Side-chain replacements in a nanobody directed at a type 11 methyltransferase

Target, a type 11 methyltransferase sequence from Alphaproteobacteria: MRLDVTEFRAFYDSPLGAVTRRLLRRRLREMWPDLHGLTLLGLGYATPFLRPFRDSETRVIALMPGPQGVTRWPRRGPAAVALSEETLLPLADGSVDRILLLHELELATDLRPLLREIWRVLAPEGRILAVVPNRRGIWARLDITPFGAGQPFSLGQIEQTLRGAMFEPRRSLPALYLPPTRRRFLLRTAPFWERLGSRWSKGFAGVWLVEASKSLYALTPPGERASARIPLKNKVLVPSARRSDPASETARRGG

Starting binder, a nanobody of 119 residues: QVQLQESGGGLVQAGGSLRLSCAASGFSISTYLIGWYRQAPGKEREFVAAISSGGRTGYADSVKGRFTISRDNAKNTVYLQMNSLKPEDTAVYYCAAINQYGTPYPKYWGQGTQVTVSS

A model of the two together, with the target as the first chain:
Amino acid sequence: MRLDVTEFRAFYDSPLGAVTRRLLRRRLREMWPDLHGLTLLGLGYATPFLRPFRDSETRVIALMPGPQGVTRWPRRGPAAVALSEETLLPLADGSVDRILLLHELELATDLRPLLREIWRVLAPEGRILAVVPNRRGIWARLDITPFGAGQPFSLGQIEQTLRGAMFEPRRSLPALYLPPTRRRFLLRTAPFWERLGSRWSKGFAGVWLVEASKSLYALTPPGERASARIPLKNKVLVPSARRSDPASETARRGG
Amino acid sequence: QVQLQESGGGLVQAGGSLRLSCAASGFSISTYLIGWYRQAPGKEREFVAAISSGGRTGYADSVKGRFTISRDNAKNTVYLQMNSLKPEDTAVYYCAAINQYGTPYPKYWGQGTQVTVSS
Repeated sequence: MRLDVTEFRAFYDSPLGAVTRRLLRRRLREMWPDLHGLTLLGLGYATPFLRPFRDSETRVIALMPGPQGVTRWPRRGPAAVALSEETLLPLADGSVDRILLLHELELATDLRPLLREIWRVLAPEGRILAVVPNRRGIWARLDITPFGAGQPFSLGQIEQTLRGAMFEPRRSLPALYLPPTRRRFLLRTAPFWERLGSRWSKGFAGVWLVEASKSLYALTPPGERASARIPLKNKVLVPSARRSDPASETARRGG
Repeated sequence: QVQLQESGGGLVQAGGSLRLSCAASGFSISTYLIGWYRQAPGKEREFVAAISSGGRTGYADSVKGRFTISRDNAKNTVYLQMNSLKPEDTAVYYCAAINQYGTPYPKYWGQGTQVTVSS
């Protein structure tokens, strides 16, 4: 079920949404401290999280899927957002250095064509950063925020999905331990919940932040490797015994 | 017929340089991501460098700063300039073409060229 753009805007304009934006922006900056000289693409409803990366030397583009709709961003000055079909992005091959995915993967109709397009537009040394609701977290189980929409992921599920689409997961961060609430005085306890959760219950975070690179190390599809069984590698680079063995080689990288 | 042909391999002393070429025939490289891969004896084939159809490049960490990939679409050829070579760079080097609009796996492979770095 895909949400409309006005529902996302209403959430991020609410007190809970503002706290959520602040907490996630901090974690996003921790993973990507500086994008100087790079092109950043936001997919889905990513615009609340793109502003901290805007500067005179970072090109920032936002694309919103057609069924979601589009709203002007920034609110003042020239628009930097467009509607796009998510399986046919209006961007050249290998043209984008960083892709931020928010409210995108869990809401997609079909992940394979979407991830294939993301792979196409991502530069060879580019990175994606996906923010997905955690299947074990309370945010994914409640429908009072947009993080309760769509199909949530466990960390293993999102990593497996990315590998199947020729991305290699590099690192992950859990975030959003604050219980979702509309009561303003309880929102002031956000730092306490983030500290407590990060120490004692990381598996119950509201979201996973997963950074992945374009996988140029894998030489065969994962399913074919299992059935063909000839080593190739790093960690997935993979191939050697077969590649130097006429009879018929292990890998990496994932890989 | 479709073919990738590597050349420029050989024996070189540590610290030396080589330039590999990958010439394509039977198809145009202009819409392909071209990658260099290498395989040392008893090891799995590993990624070295890639160049997208638009000219953006990427390198494995082990070669970054030492190797430079480039393309010349008019000559239908991709080059790998290898500087500051180390004995661990010894391998058979293969080029591969990945269609950026099709499956994200190498569609075409070259025959390979041997690079040997002596200490």

The site on the target consisted mostly of loops, including Leu91 to Asp97, Ala123 to Glu125, Met166 and Leu216 to Pro221. A helix contributed Arg116, Trp119 and Arg120, and a strand Lys214. The binder's CDR3 lay against the helix, its CDR2 met target Asp97, Pro124 and Glu125, and its framework covered target Leu216 to Leu219.

All structures and binding effects described here were predicted by computation, and none was measured. Numbering is sequential along each chain. Every variant was made from the template, the best binder up to that point.

1. Tyr101Asp/Thr103Val replaced a CDR3 tyrosine that rested on target Arg120 and a threonine that grazed target Arg116. Predicted binding was about the same, and the template was kept. Asp101 found no steady partner and binder Ser53 lost its hydrogen bond to target Asp93, but in the shifted pose binder Ile98 reached target Leu219 and binder Gln100 reached target Trp119. Gains and losses may have cancelled.

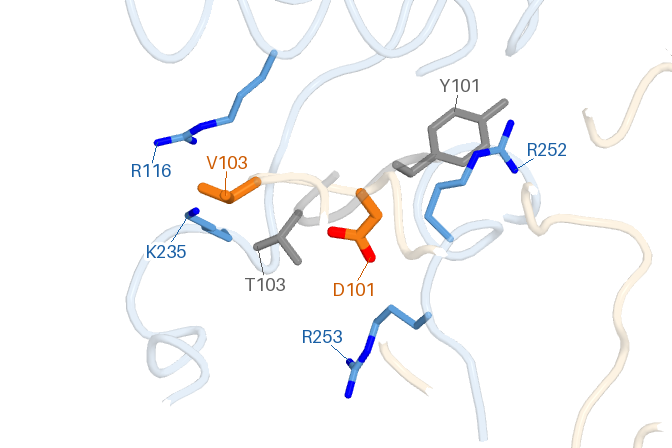
Tyr101Asp/Thr103Val near target Arg116, with the old binder laid onto the new pose, old side chains in gray, new ones in orange and target residues in blue. Throughout, dashed lines are the polar contacts of just the one model drawn; the description keeps to bonds found in a majority of the models.

2. Ile98Val/Gly102Tyr changed a CDR3 isoleucine that lay against target Trp119 and a glycine whose backbone hydrogen-bonded to target Arg116. The modelled interface deteriorated, and the variant was set aside. Both new residues only brushed those partners. Valine, one carbon shorter, probably covered the indole less well, and tyrosine may have disfavored the backbone geometry that glycine allowed.

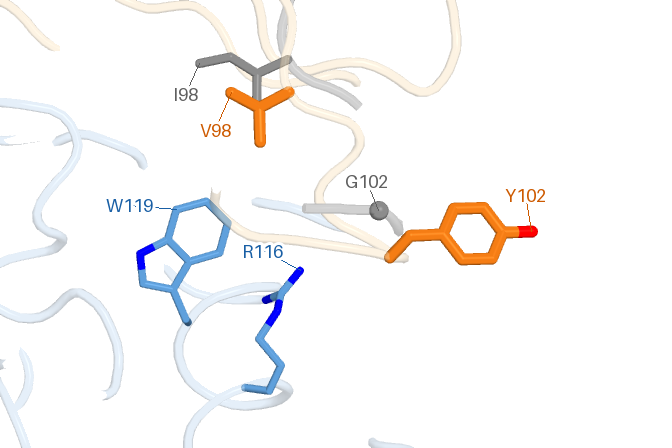
Ile98Val/Gly102Tyr with target Arg116 and Trp119.

3. Gly102Glu/Pro104Tyr altered the same glycine, bonded to target Arg116, and a CDR3 proline seated on target Trp119 and Met166. The variant was predicted to bind better and became the template. Tyr104 kept the proline's partners and added target Arg116 and Ala165. Glu102 hardly met the target, but binder Tyr101 took over the backbone bond to Arg116 and gained a hydrogen bond to target Arg120. Broader packing and the rearranged bonds plausibly outweighed the loss of binder Ser53's bond to target Asp93.

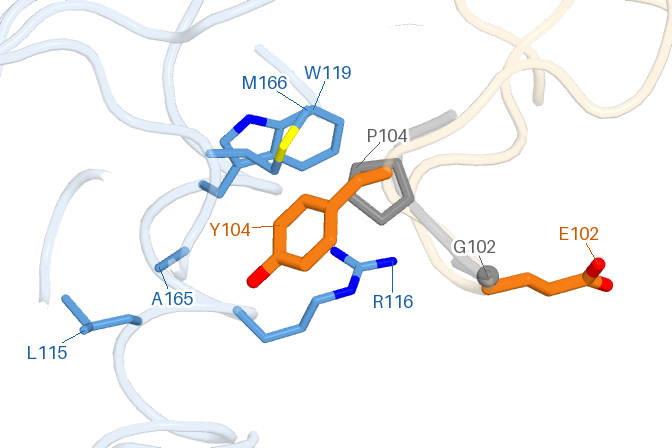
Gly102Glu/Pro104Tyr with target Arg116, Trp119, Ala165 and Met166.

4. Ser52Val/Gln100Arg/Glu102Gln involved a CDR2 serine against target Pro124, the lightly engaged Glu102, and a CDR3 glutamine that touched target Asp93 and Trp119 and bonded through its backbone to Arg116. Predicted binding was far worse, so the template stood. Arg100 formed a salt bridge with Asp93 but left Trp119, and binder Tyr101 lost its hydrogen bonds to target Arg116 and Arg120. As the other two positions kept their contacts, the long arginine may have unsettled its neighbor.

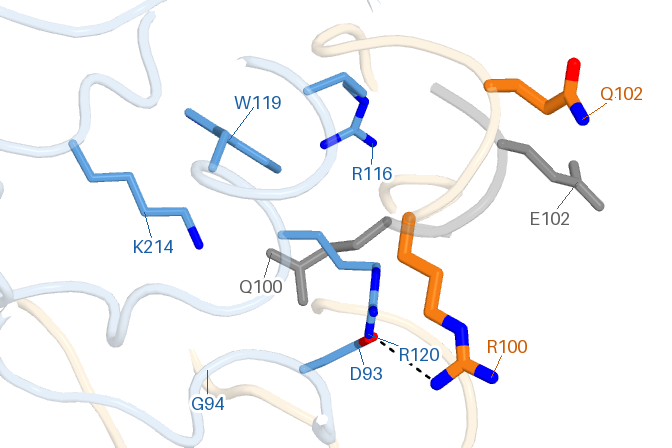
Gln100Arg/Glu102Gln with target Asp93, Arg116, Trp119 and Arg120.

5. Tyr104Ile/Tyr105His exchanged two CDR3 tyrosines, the first spread over target Arg116, Trp119, Ala165 and Met166, the second over Met166 and Leu219. The variant was predicted to bind far worse and was dropped. It could not be placed reliably on the target, so its contacts were unknown. Shrinking both side chains may have removed too much nonpolar packing at once.

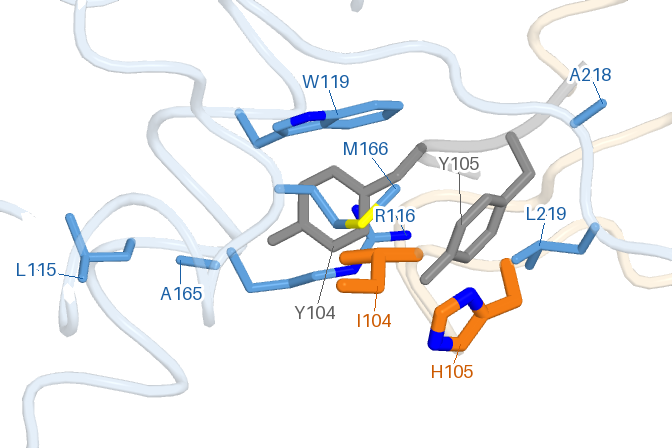
Tyr104Ile/Tyr105His with target Trp119, Met166 and Leu219.

6. Ser52Gln/Tyr59Asn lay in CDR2, where the serine touched target Pro124 and the tyrosine's backbone bonded to target Glu125. The modelled interface deteriorated, leaving the template unchanged. Both contacts survived, but the pose moved and binder Tyr101 lost its backbone bond to target Arg116. The local contacts did not explain the result.

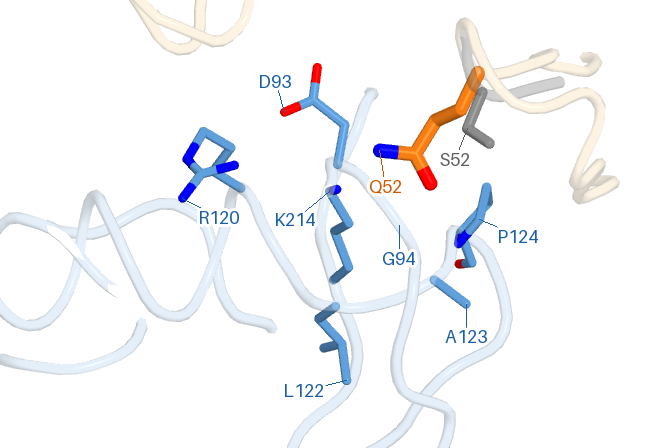
Ser52Gln with target Asp93, Ala123 and Pro124.

7. Tyr101Arg/Glu102Val replaced a tyrosine that hydrogen-bonded to target Asp93, Arg120 and, through its backbone, Arg116, along with a glutamate that skimmed Arg116. The modelled interface improved, and this variant became the template. Arg101 gave up the bonds to the two arginines but made a salt bridge with Asp93, while still lying against Arg120. Val102 remained peripheral. The ion pair may have more than paid for the nearby like charge, although the two replacements were not tested apart.

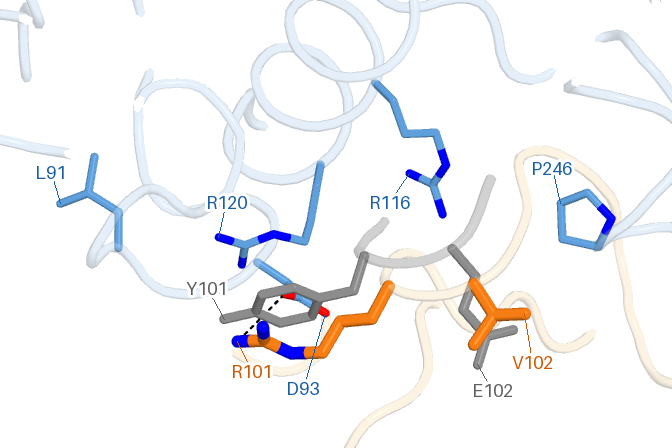
Tyr101Arg/Glu102Val with target Asp93, Arg116 and Arg120.

8. Leu33Ile/Tyr104Glu changed a CDR1 leucine resting on target Leu216 and the tyrosine over target Trp119 and Met166, which now also bonded to the backbone of target Ala165. Predicted binding fell steeply, and neither replacement was kept. Ile33 left Leu216, Glu104 had no lasting contact, and binder Tyr59 and Gln100 lost their backbone hydrogen bonds. A carboxylate probably suited the largely nonpolar patch poorly, and isoleucine's different branching may have added to the cost.

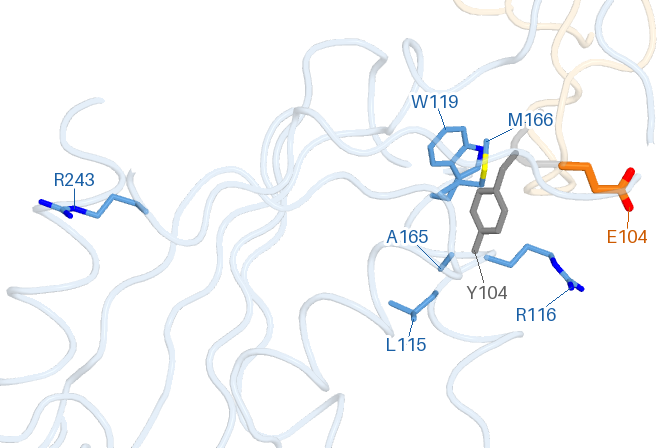
Tyr104Glu with target Arg116, Trp119, Ala165 and Met166.

9. Arg101Leu/Val102Asp/Tyr104Pro replaced the arginine paired with target Asp93, the valine beside target Arg116 and the tyrosine spanning target Arg116, Trp119, Ala165 and Met166. The variant was predicted to bind much worse, and the template was retained. Leu101 touched target Arg120 but could make no salt bridge, Asp102 stayed marginal, and Pro104 reached only Trp119 and Met166. Losing the ion pair was a plausible cause, though the other changes could have contributed.

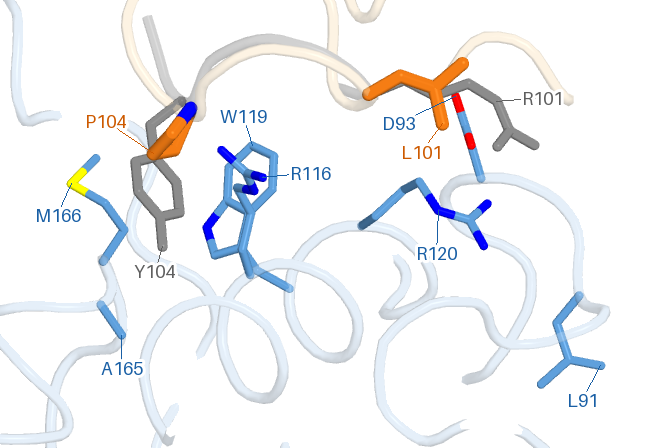
Arg101Leu/Tyr104Pro with target Asp93, Trp119, Arg120 and Met166.

10. Ala50Leu/Thr103Asp altered two lightly engaged residues, a CDR2 alanine near target Leu216 and a CDR3 threonine near target Arg116 and Trp119. The modelled interface deteriorated sharply, and the variant was discarded. Leu50 pressed against target Pro124 and Leu216, while Asp103 only grazed Arg116. These contacts offered no clear explanation; crowding by the leucine and an unpaired charge on the aspartate were both possible.

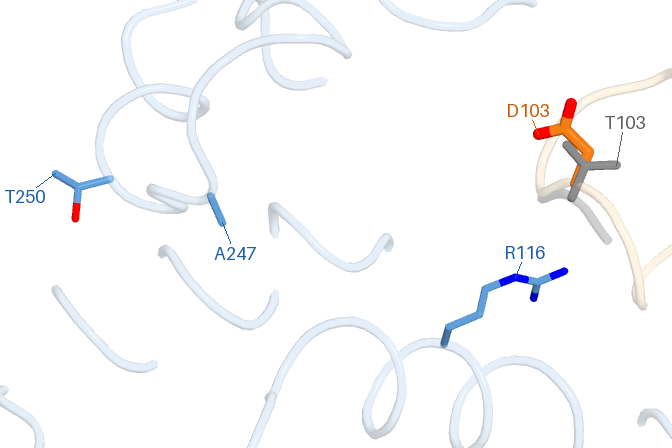
Thr103Asp with target Arg116, Ala247 and Thr250.

11. Thr103Ser/Tyr104Pro/Lys107Gln changed that same threonine, the tyrosine covering target Arg116, Trp119, Ala165 and Met166, and a CDR3 lysine with no steady partner. The variant was predicted to bind better and became the template. Pro104 lost Ala165 but held the other three residues, Ser103 stayed marginal and Gln107 remained free. Binder Trp109 gained target Ala218, while binder Phe47 left target Tyr217. The contacts did not clearly account for the gain. Proline was evidently acceptable here, which suggested that variant 9 had suffered from its replacements at 101 or 102.

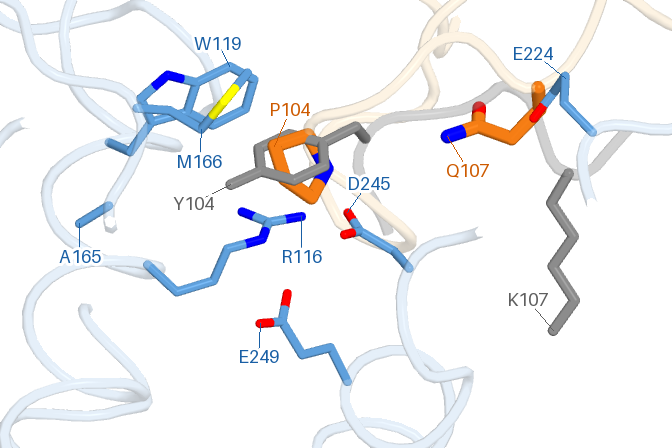
Tyr104Pro/Lys107Gln with target Arg116, Trp119, Ala165 and Met166.

12. Thr31Ile/Gln100Glu replaced a CDR1 threonine at the edge of target Asp93 and the glutamine that lay on target Trp119 and hydrogen-bonded to Lys214 and, by its backbone, Arg116. Predicted binding was essentially unchanged, and the template stayed. Ile31 made as little contact as the threonine had. Glu100 kept Trp119 and Arg116 and formed a salt bridge with Lys214, but sat close to the acidic Asp93. Attraction and repulsion may have balanced.

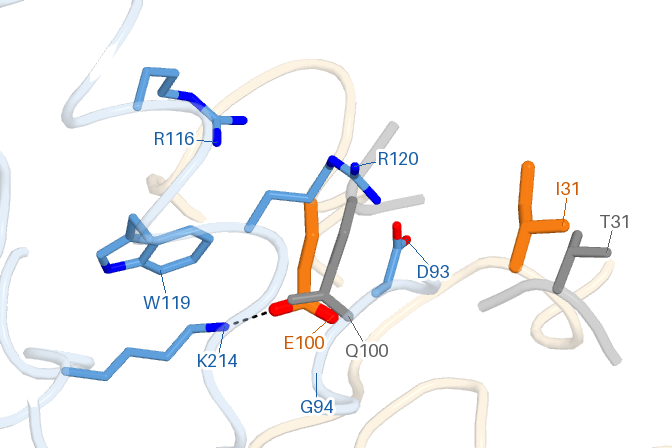
Thr31Ile/Gln100Glu with target Asp93, Arg116, Trp119 and Lys214.

13. Pro104Met/Tyr105Leu/Gln107Asn exchanged the proline on target Arg116, Trp119 and Met166, the tyrosine on target Met166, Leu219 and Pro221, and the unengaged glutamine. The modelled interface deteriorated, and the template was kept. Met104 preserved the proline's partners and Asn107 stayed free, but Leu105 retained only Leu219, and binder Gln100 lost its bond to target Lys214. Leucine probably could not span the surface that the aromatic ring had covered.

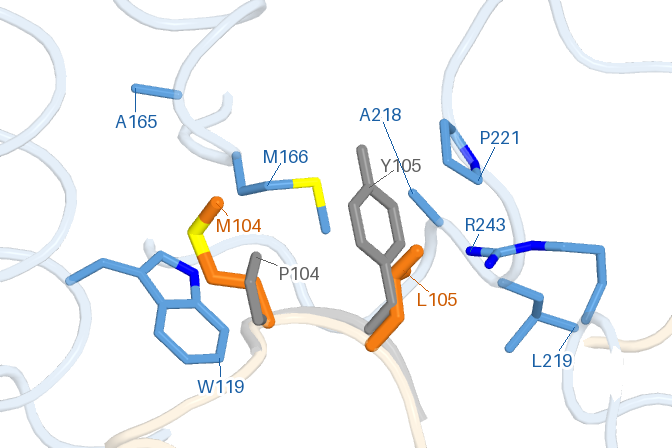
Pro104Met/Tyr105Leu with target Trp119, Met166, Leu219 and Pro221.

14. Gln100Glu/Pro106Asn changed the glutamine engaged with target Arg116, Trp119 and Lys214, and a CDR3 proline that brushed target Tyr217 and Leu219. The variant was predicted to bind far worse and was not carried forward. Glu100 again paired with Lys214 near target Asp93, but this time lost Trp119 and the backbone bond to Arg116. Asn106 had no stable contact. Since Glu100 had been tolerated in variant 12, the proline may have helped to hold the loop in shape.

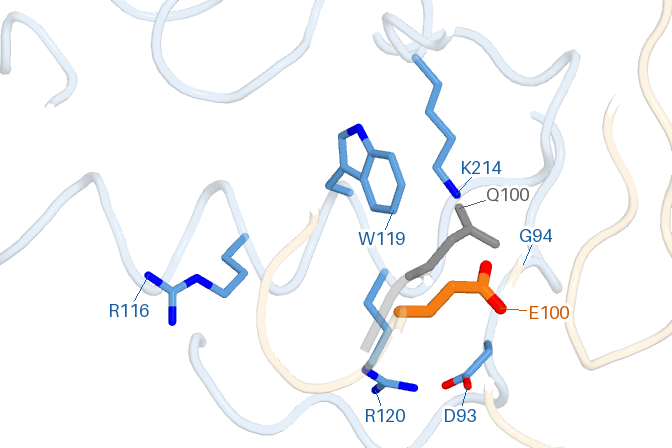
Gln100Glu with target Asp93, Arg116, Trp119 and Lys214.

The best design of the series was variant 11: QVQLQESGGGLVQAGGSLRLSCAASGFSISTYLIGWYRQAPGKEREFVAAISSGGRTGYADSVKGRFTISRDNAKNTVYLQMNSLKPEDTAVYYCAAINQRVSPYPQYWGQGTQVTVSS

It differed from the start by Tyr101Arg/Gly102Val/Thr103Ser/Lys107Gln, position 104 having returned to proline. It was predicted to bind far better than the starting nanobody, and its interface was modelled with confidence.

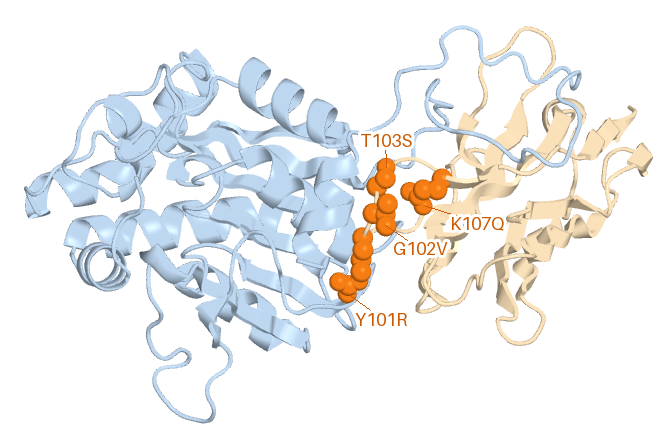
The whole final complex, with the target in pale blue, the binder in pale orange and the side chains that differ from the start as orange spheres.

The predictions favored a binder anchored along the target's loops. Binder Leu33 and Phe47 supplied nonpolar surface for target Leu216, whose backbone bonded to binder Tyr37, while binder Arg45 and Trp109 covered target Ala218. Two basic binder residues, Arg56 and Lys64, paired with target Asp97 and Glu125 respectively. Small residues were favored at binder positions 50 and 52, since every variant that enlarged either was predicted to bind worse.

In CDR3, the predictions favored glutamine at 100, which could bond to target Lys214 without repelling Asp93, and arginine at 101 to pair with that aspartate. Binder position 104 was best served by proline or tyrosine against target Trp119 and Met166, followed by a broad tyrosine at 105 and a proline at 106. Because replacements always came in groups, each preference remained an inference. On that footing, the changes to avoid were arginine at 100, an acid at 103 or 104, a smaller side chain at 105, and loss of the proline at 106.